# Fitting a minibinder to a Pyrinomonas AIG2-like domain

How does a small helical protein grip a surface made largely of loops, where glycines, prolines and aromatic rings lie among charged side chains? That is the problem posed by this site on a gamma-glutamylcyclotransferase AIG2-like domain-containing protein from Pyrinomonas.

Target sequence: MKEHIFVYGTLRPECAPEEVKALIRGLSFVGQARVRGKLYDLGPYPGAVACDDESAEIRGDLFALPADRLRALDEYEGYDPRDERGSLFVRRRTIATLDDGQRIECWIYFYNGRVDAARLIPGGDYLDYLREKAGRR

Starting binder: MDELLERASREIERLLRMYRDGEITEEELRRDIRRVIHAFLRYYSNSYSPDEIQEAFEELEAVAERFGFKFTPYPA

The two are predicted to dock like this:
């Protein structure tokens, strides 16, 4: 059975380190998409937080994958379904909106910690954020 | 907070020595290091700023580099 996963940070192909590329290798790219939420700069990685603000969007990539690939992603993200309180990220259902307007139910990893000291990423786009930080000269 | 980072560093060193000595595989090493880092971040990083989290990762990376190992930056 095929599942869908929305990735917005270090699992995006442009960001993935070589060791992480195996986690995303062979997944079927569906398209660029957006999901409701706020994206924060947590230092070495970003974190998405659910919110009720309908104007808040996170930009990312939607992939299709076999359900049995979710365990490896959970280990990478620090999600333990038997100990959600102790998990660094938690996997939740959401709806991704593709660039053509199609809406697909998918998984997302939401950050399970506090963000009050973290910088909000403008526009919810981690790749643009990284390019702006690297290009400032 | 230095105490928590020092504890994480010692545990990572222990795991790296076990790997060097052949007691665990590279996959077990990466999994166990990731678990140490997740536990450090989950309960105690709420007191750290993103800049402090970045500095902590750099310190943990330096520990691993002394053993010739490069671990994966962390998630989402």
């Amino acid at each position: 059975m095929k599942e869908h996963i929305f990735v917005y940070g270090t699992l995006r192909p442009e960001c993935a380190p070589e060791e992480v590329k195996a986690l995303i290798r062979g997944l079927s790219f569906v398209g660029q998409a957006r999901v409701r939420g706020k994206l924060y700069d947590l230092g070495p990685y970003p974190g998405a937080v659910a919110c009720d603000d309908e104007s808040a969007e996170i930009r990312g990539d939607l992939f299709a994958l076999p359900a049995d690939r979710l365990r490896a992603l959970d280990e990478y993200e620090g999600y333990d379904p038997r100990d959600e309180r102790g998990s660094l990220f938690v996997r939740r259902r959401t709806i991704a909106t593709l660039d053509d307007g199609q809406r697909i139910e998918c998984w997302i990893y939401f950050y399970n910690g506090r963000v009050d000291a973290a910088r909000l990423i403008p526009g919810g786009d981690y790749l643009d954020y990284l390019r702006e930080k690297a290009g400032r000269r | 907070m230095d105490e928590l980072l020092e504890r994480a560093s010692r545990e990572i060193e222990r795991l790296l020595r076990m790997y060097r000595d052949g007691e665990i595989t590279e996959e077990e090493l990466r999994r166990d290091i990731r678990r140490v880092i997740h536990a450090f971040l989950r309960y105690y990083s709420n007191s750290y700023s993103p800049d402090e989290i970045q500095e902590a990762f750099e310190e943990l990376e330096a520990v691993a580099e002394r053993f010739g190992f490069k671990f994966t930056p962390y998630p989402a």

All structures and effects on binding described here are computed predictions, not laboratory measurements. Each variant is built on and compared with the reference, the best design so far. Residues belong to the binder unless marked as the target's.

## The helices and the C-terminal tail

What happens with R30→N/R42→Y/P73→W, two replacements in helix 2 and one in the tail?

Result: The variant ranks about level with the start and is set aside. R42 hydrogen-bonds to the backbone of target R85, S87 and N112, while tyrosine keeps only the first bond. W73 lies against target Y76 instead of P17, and Y74 gains contact with target T10, so gains may offset losses.

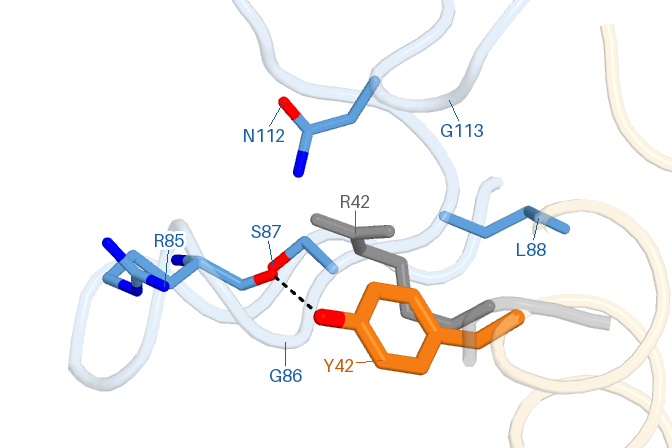
R42→Y near target R85, S87 and N112, with the old side chain gray, the new one orange and target residues blue. Each close-up shows one of several predicted models, with close polar atoms joined by dashes; some don't hold up in repeat predictions, and the text doesn't count them.

What does E3→P do in helix 1?

Result: The ranking is essentially unchanged, and the reference stays. Neither residue makes lasting contact with the target, and proline is often tolerated near the start of a helix.

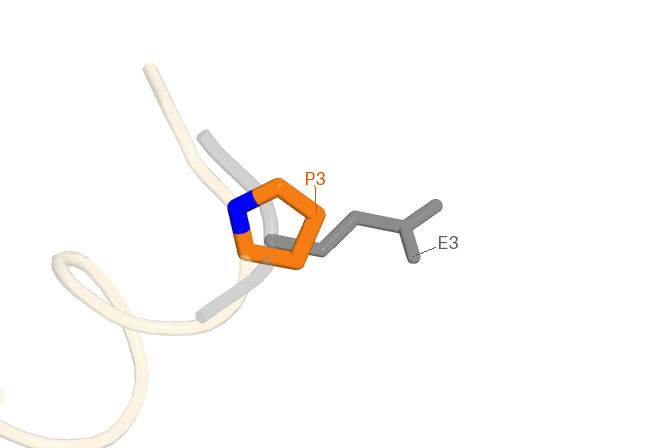
E3→P, with no target residue close enough to draw.

How does A39→K/P75→G fare?

Result: It is predicted to stabilize the complex and becomes the reference. In the tail, P75 rests against target Y45, Y76, E77, L88 and F89; glycine trades this for backbone hydrogen bonds to target T10. Its flexibility may allow that approach, though K39, which has no steady partner on the target, could contribute indirectly.

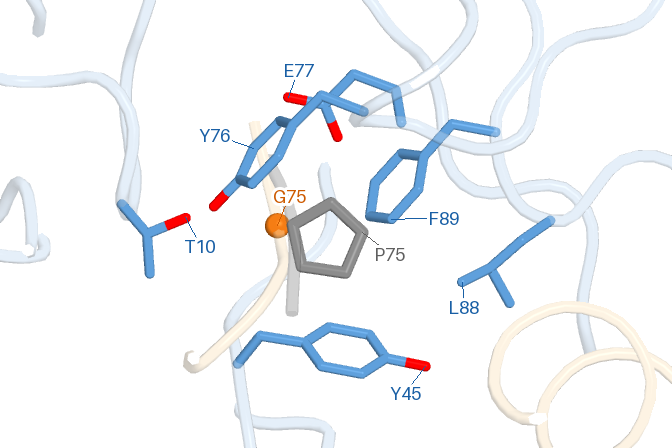
P75→G among target T10, Y45, E77 and F89.

And R30→F/R42→Y/Q54→E, spanning helices 2 and 3?

Result: This variant ranks lower and is dropped. F30 forfeits a salt bridge to target E19, Y42 lacks arginine's hydrogen bonds to the target backbone, and E54 only grazes target G43, where glutamine sits snugly. Any of these losses could matter.

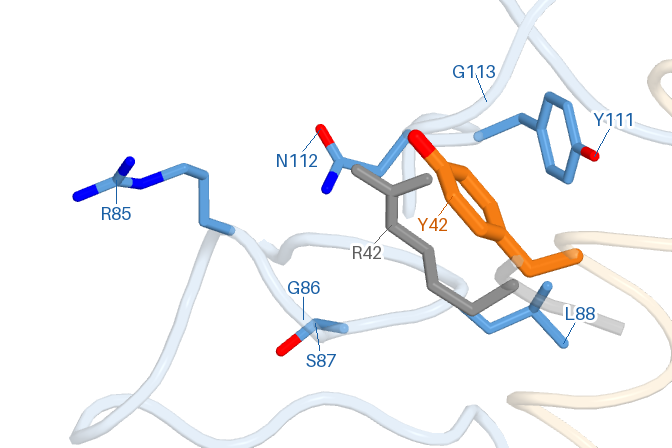
R42→Y beside target R85, S87, L88 and G113.

## Helix 2 and the surrounding contacts

What follows from M1→G/S45→A/N46→D?

Result: The design ranks far higher, and all three replacements carry forward. Like serine, A45 touches target Y111, but it adds a backbone hydrogen bond to target R114; H38 gains a bond to the backbone of target G78. D46 merely brushes the target, and G1 makes no lasting contact. Alanine favors helices and may seat helix 2 better, although its effect is not isolated.

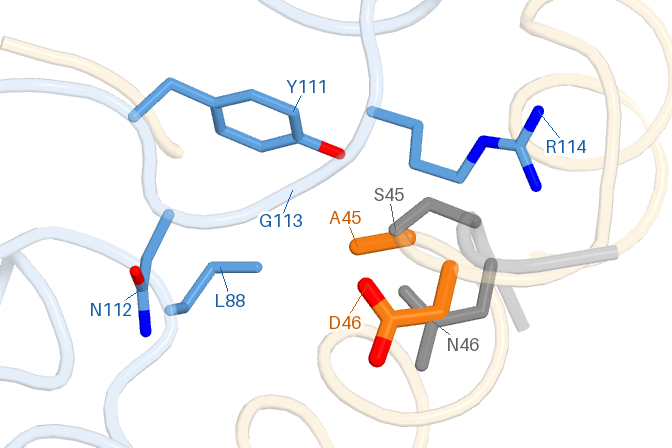
S45→A/N46→D near target Y111, N112, G113 and R114.

Where does R42→H/A45→G/F57→Y land?

Result: Far lower in the ranking, so the reference stands. The shorter H42 misses target N112, and G45 loses the bond to target R114 and most contact with target Y111. In helix 3, Y57 still meets target P44, which points suspicion toward the two helix 2 replacements.

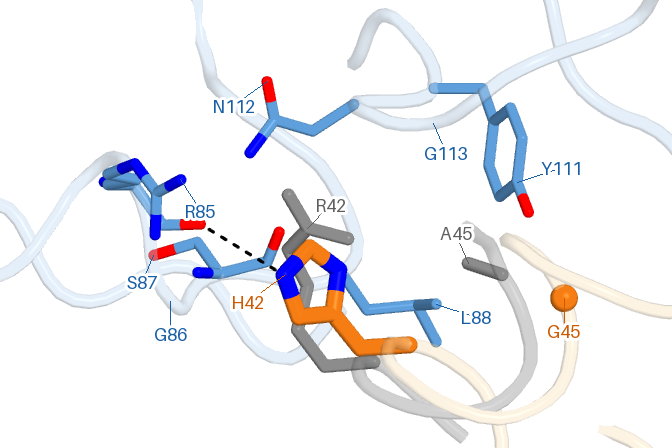
R42→H/A45→G with target R85, S87, Y111 and N112.

What does reversing one charge, R42→E, do?

Result: It is predicted to destabilize the complex greatly and is discarded. Glutamate's side chain cannot donate hydrogen bonds to backbone carbonyls as arginine's can, which probably explains the loss of the bonds to target R85, S87 and N112. The binder shifts, and a new salt bridge from D46 to target R114 does not compensate.

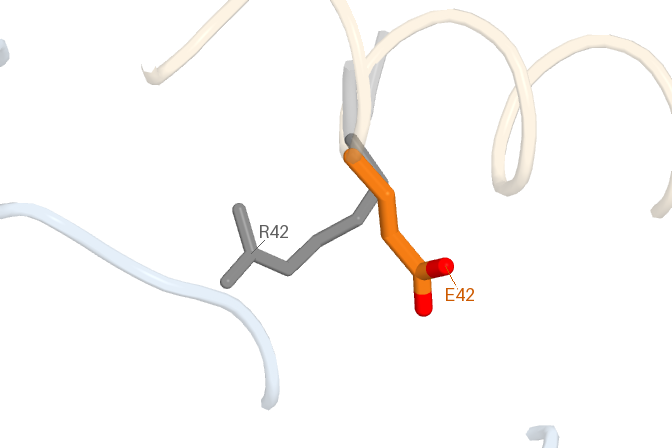
R42→E, with the old binder laid onto the new pose and no target residue close enough to draw.

How about R31→K/A76→Q?

Result: The rank hardly moves, and neither replacement is kept. Either residue at 31 only skims target E75. At the tail's tip, Q76 bonds through its backbone to target G9 and T10, where alanine bonds to target Y8, G9 and E77, apparently an acceptable exchange.

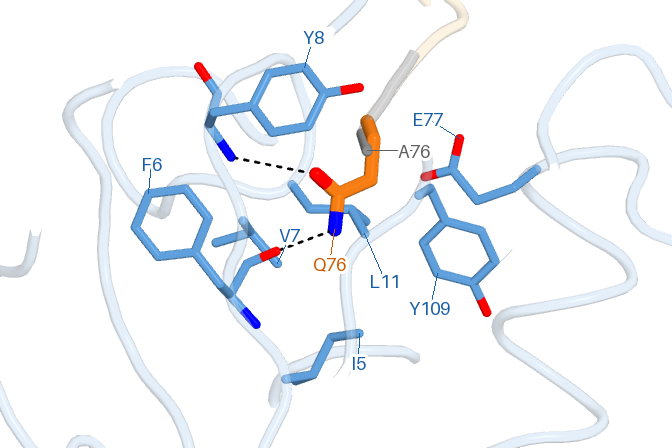
A76→Q near target Y8, L11, E77 and Y109.

What comes of H38→R/L41→W/R42→Y, all on one face of helix 2?

Result: The variant ranks far lower and is dropped. In the reference, H38 bonds to the backbone of target Y76 and G78, and L41 nestles against target Y45 and L88. Larger residues may crowd this face, but the variant cannot be placed reliably on the target, so its contacts are unknown.

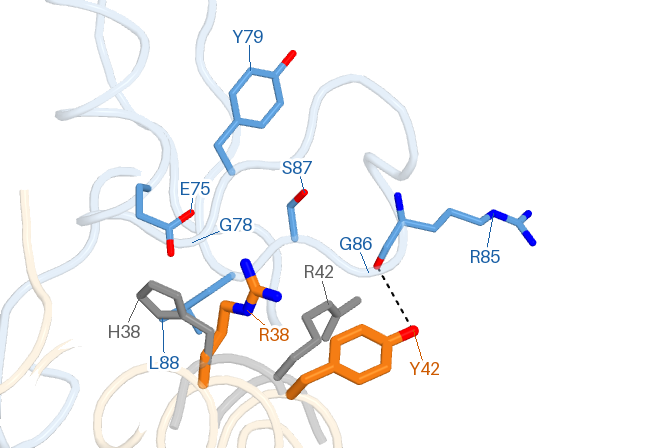
H38→R/R42→Y with target E75, G78, R85 and L88.

What is the effect of L41→A/A45→Q/A76→G?

Result: Strong destabilization is predicted, leaving the reference in place. A41 reaches target L88 but no longer Y45. Q45 gains a hydrogen bond to target Y111 while losing the one to target R114. G76 retains the tail's backbone bonds but sheds contact with target Y8 and Y109. The cost may be shared.

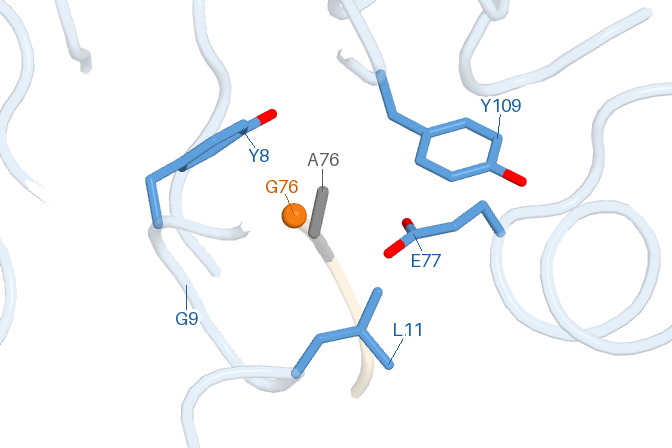
A76→G beside target Y8, G9, E77 and Y109.

How does the complex respond to R31→N/L41→I?

Result: It ranks far lower, and the pair is discarded. N31 gives up only a glancing contact, and I41 keeps leucine's partners, yet A45 loses its hold on target Y111 and R114. Isoleucine branches next to the backbone and may nudge the helix out of position.

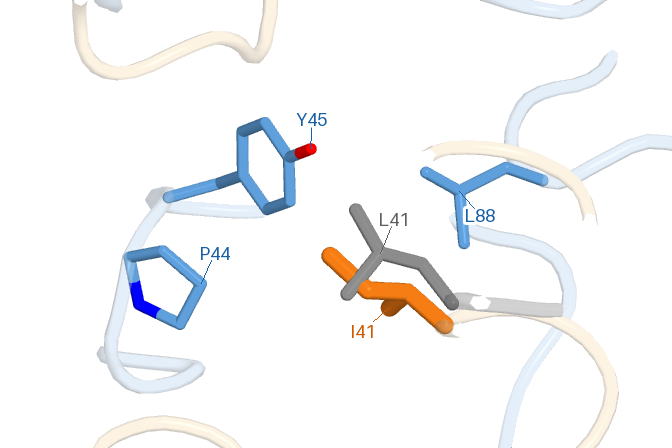
L41→I against target P44, Y45 and L88.

## Helix 3, helix 2 and the tail

What happens in helix 3 with P50→A/Q54→N?

Result: This pair is predicted to destabilize the complex substantially and is not retained. P50 touches target L42, A117 and A118, whereas alanine reaches only the first. The shorter N54 keeps target G43 but loses P44. Both replacements shrink the contact surface, a plausible cause.

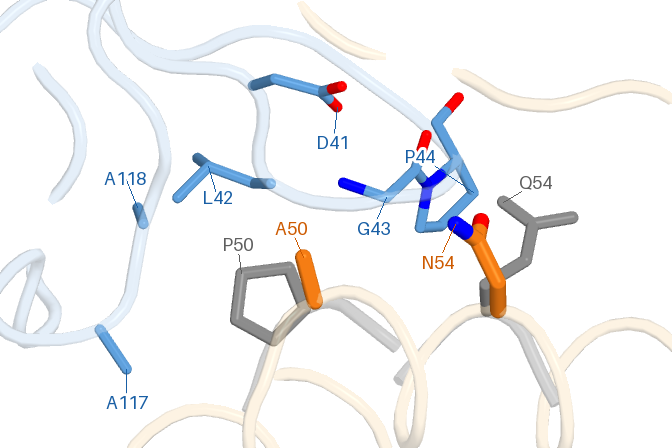
P50→A/Q54→N near target L42, G43, P44, A117 and A118.

And R42→Y/F57→V?

Result: The variant ranks far lower and goes no further. Y42 keeps one of three hydrogen bonds, and the small V57 scarcely reaches target P44. Since Y42 also appears in an earlier variant that ranks level, losing the ring at 57 may be part of the cost.

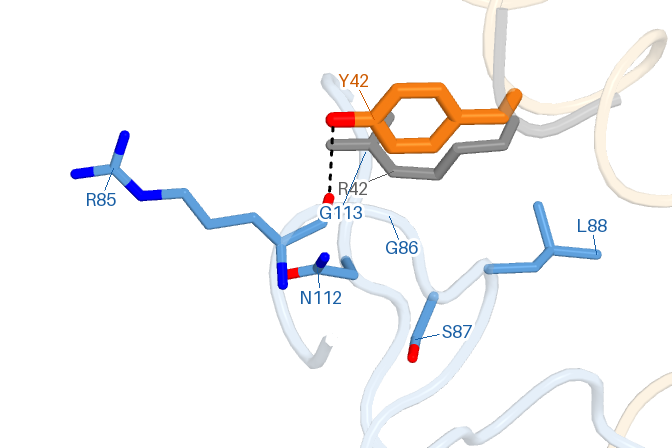
R42→Y alongside target R85, G86, S87 and N112.

What does R34→N do in helix 2?

Result: Predicted stability is about the same, and R34 stays. A salt bridge to target E19 and contact with target Y76 give way to a hydrogen bond to the backbone of target E75. This position seems to accept either arrangement.

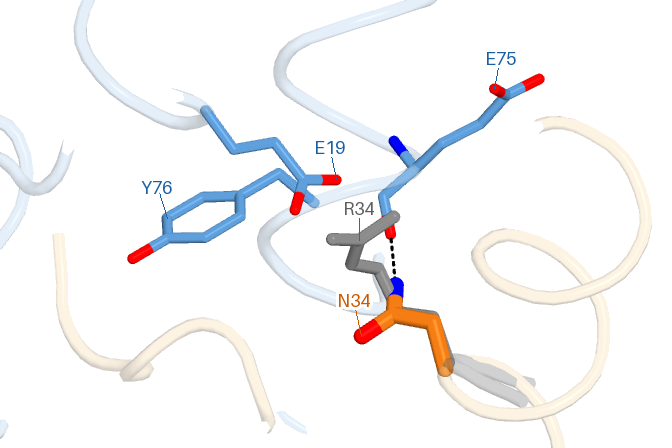
R34→N with target E19, E75 and Y76.

How does E61→T/Y74→P compare?

Result: It ranks higher and becomes the reference. Position 61 has no steady target contact either way. Y74 leans on target Y45, while P74 also meets target E77 and F89 and bonds through its backbone to target T10. P73 and G75 gain contacts too, suggesting that proline holds the tail in a shape that fits.

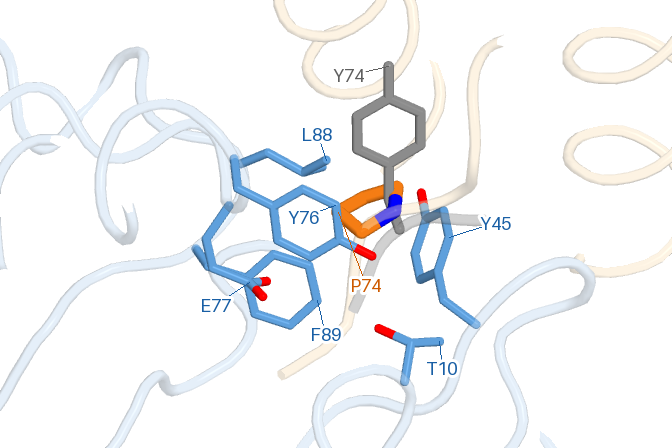
Y74→P among target T10, Y45, E77 and F89.

What about R34→Y/R42→K/G75→N?

Result: A large predicted destabilization rules it out. Y34 preserves contact with target Y76, but of arginine's three hydrogen bonds K42 keeps only that to target N112. N75 adds contacts, yet its neighbor P74 loses target T10 and F89. A side chain at 75 may displace the tail, though lysine could equally be responsible.

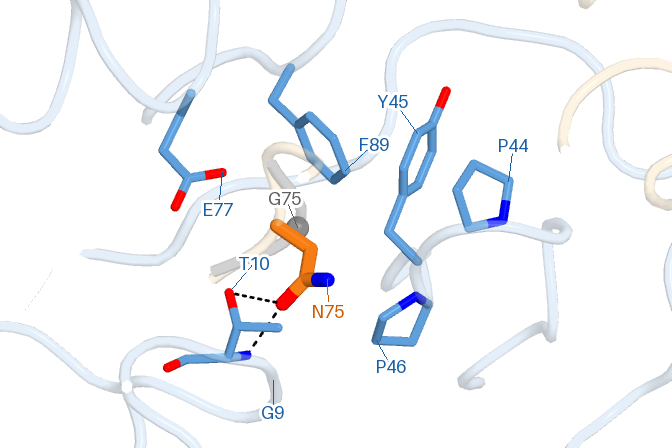
G75→N near target G9, T10, Y45, P46 and F89.

What does F57→W do in helix 3?

Result: It is predicted to stabilize the complex and is kept. Both rings lie against target P44, and the broader indole may cover that proline better. Elsewhere, H38 gains a bond to the backbone of target G78 while A76 loses some packing, so the contacts alone do not settle the cause.

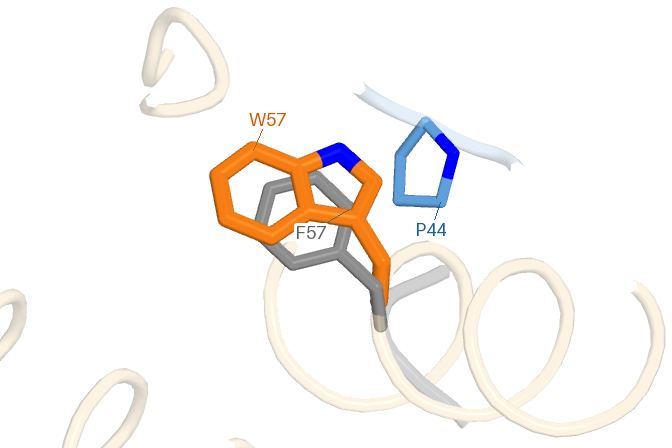
F57→W against target P44.

## The whole interface

The best design is this last variant, which ranks far higher than the start and carries M1→G/A39→K/S45→A/N46→D/F57→W/E61→T/Y74→P/P75→G.

Final binder: GDELLERASREIERLLRMYRDGEITEEELRRDIRRVIHKFLRYYADSYSPDEIQEAWEELTAVAERFGFKFTPPGA

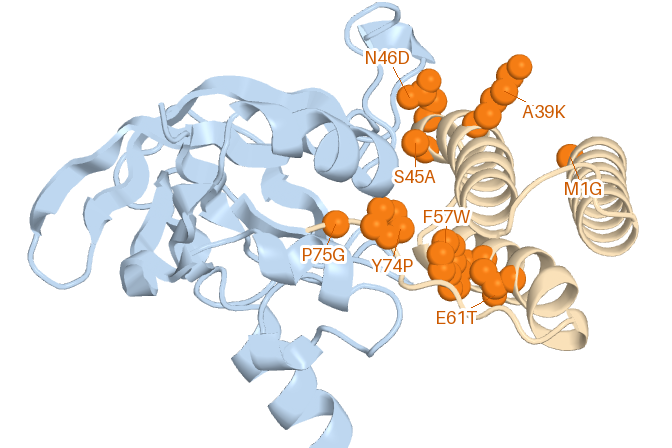
The final complex, with the target pale blue, the binder pale orange and side chains that differ from the start as orange spheres.

What, then, does this target want? On helix 2, the predictions favor arginine at 42, donating hydrogen bonds to the backbone of target R85, S87 and N112. Around it they favor histidine at 38, leucine at 41 against target Y45 and L88, and a small alanine at 45 beside target Y111. On helix 3, they favor proline at 50, glutamine at 54 and a broad aromatic ring at 57, together covering target L42 to P44. In the tail, they favor proline at 74 and glycine at 75, with the backbone bonding to target T10.

The clearest thing to avoid is an acidic residue at 42. Variants with smaller side chains at 50, 54 or 57, or departures from L41 and A45, also rank far lower, although those lessons come from combined replacements and are less certain.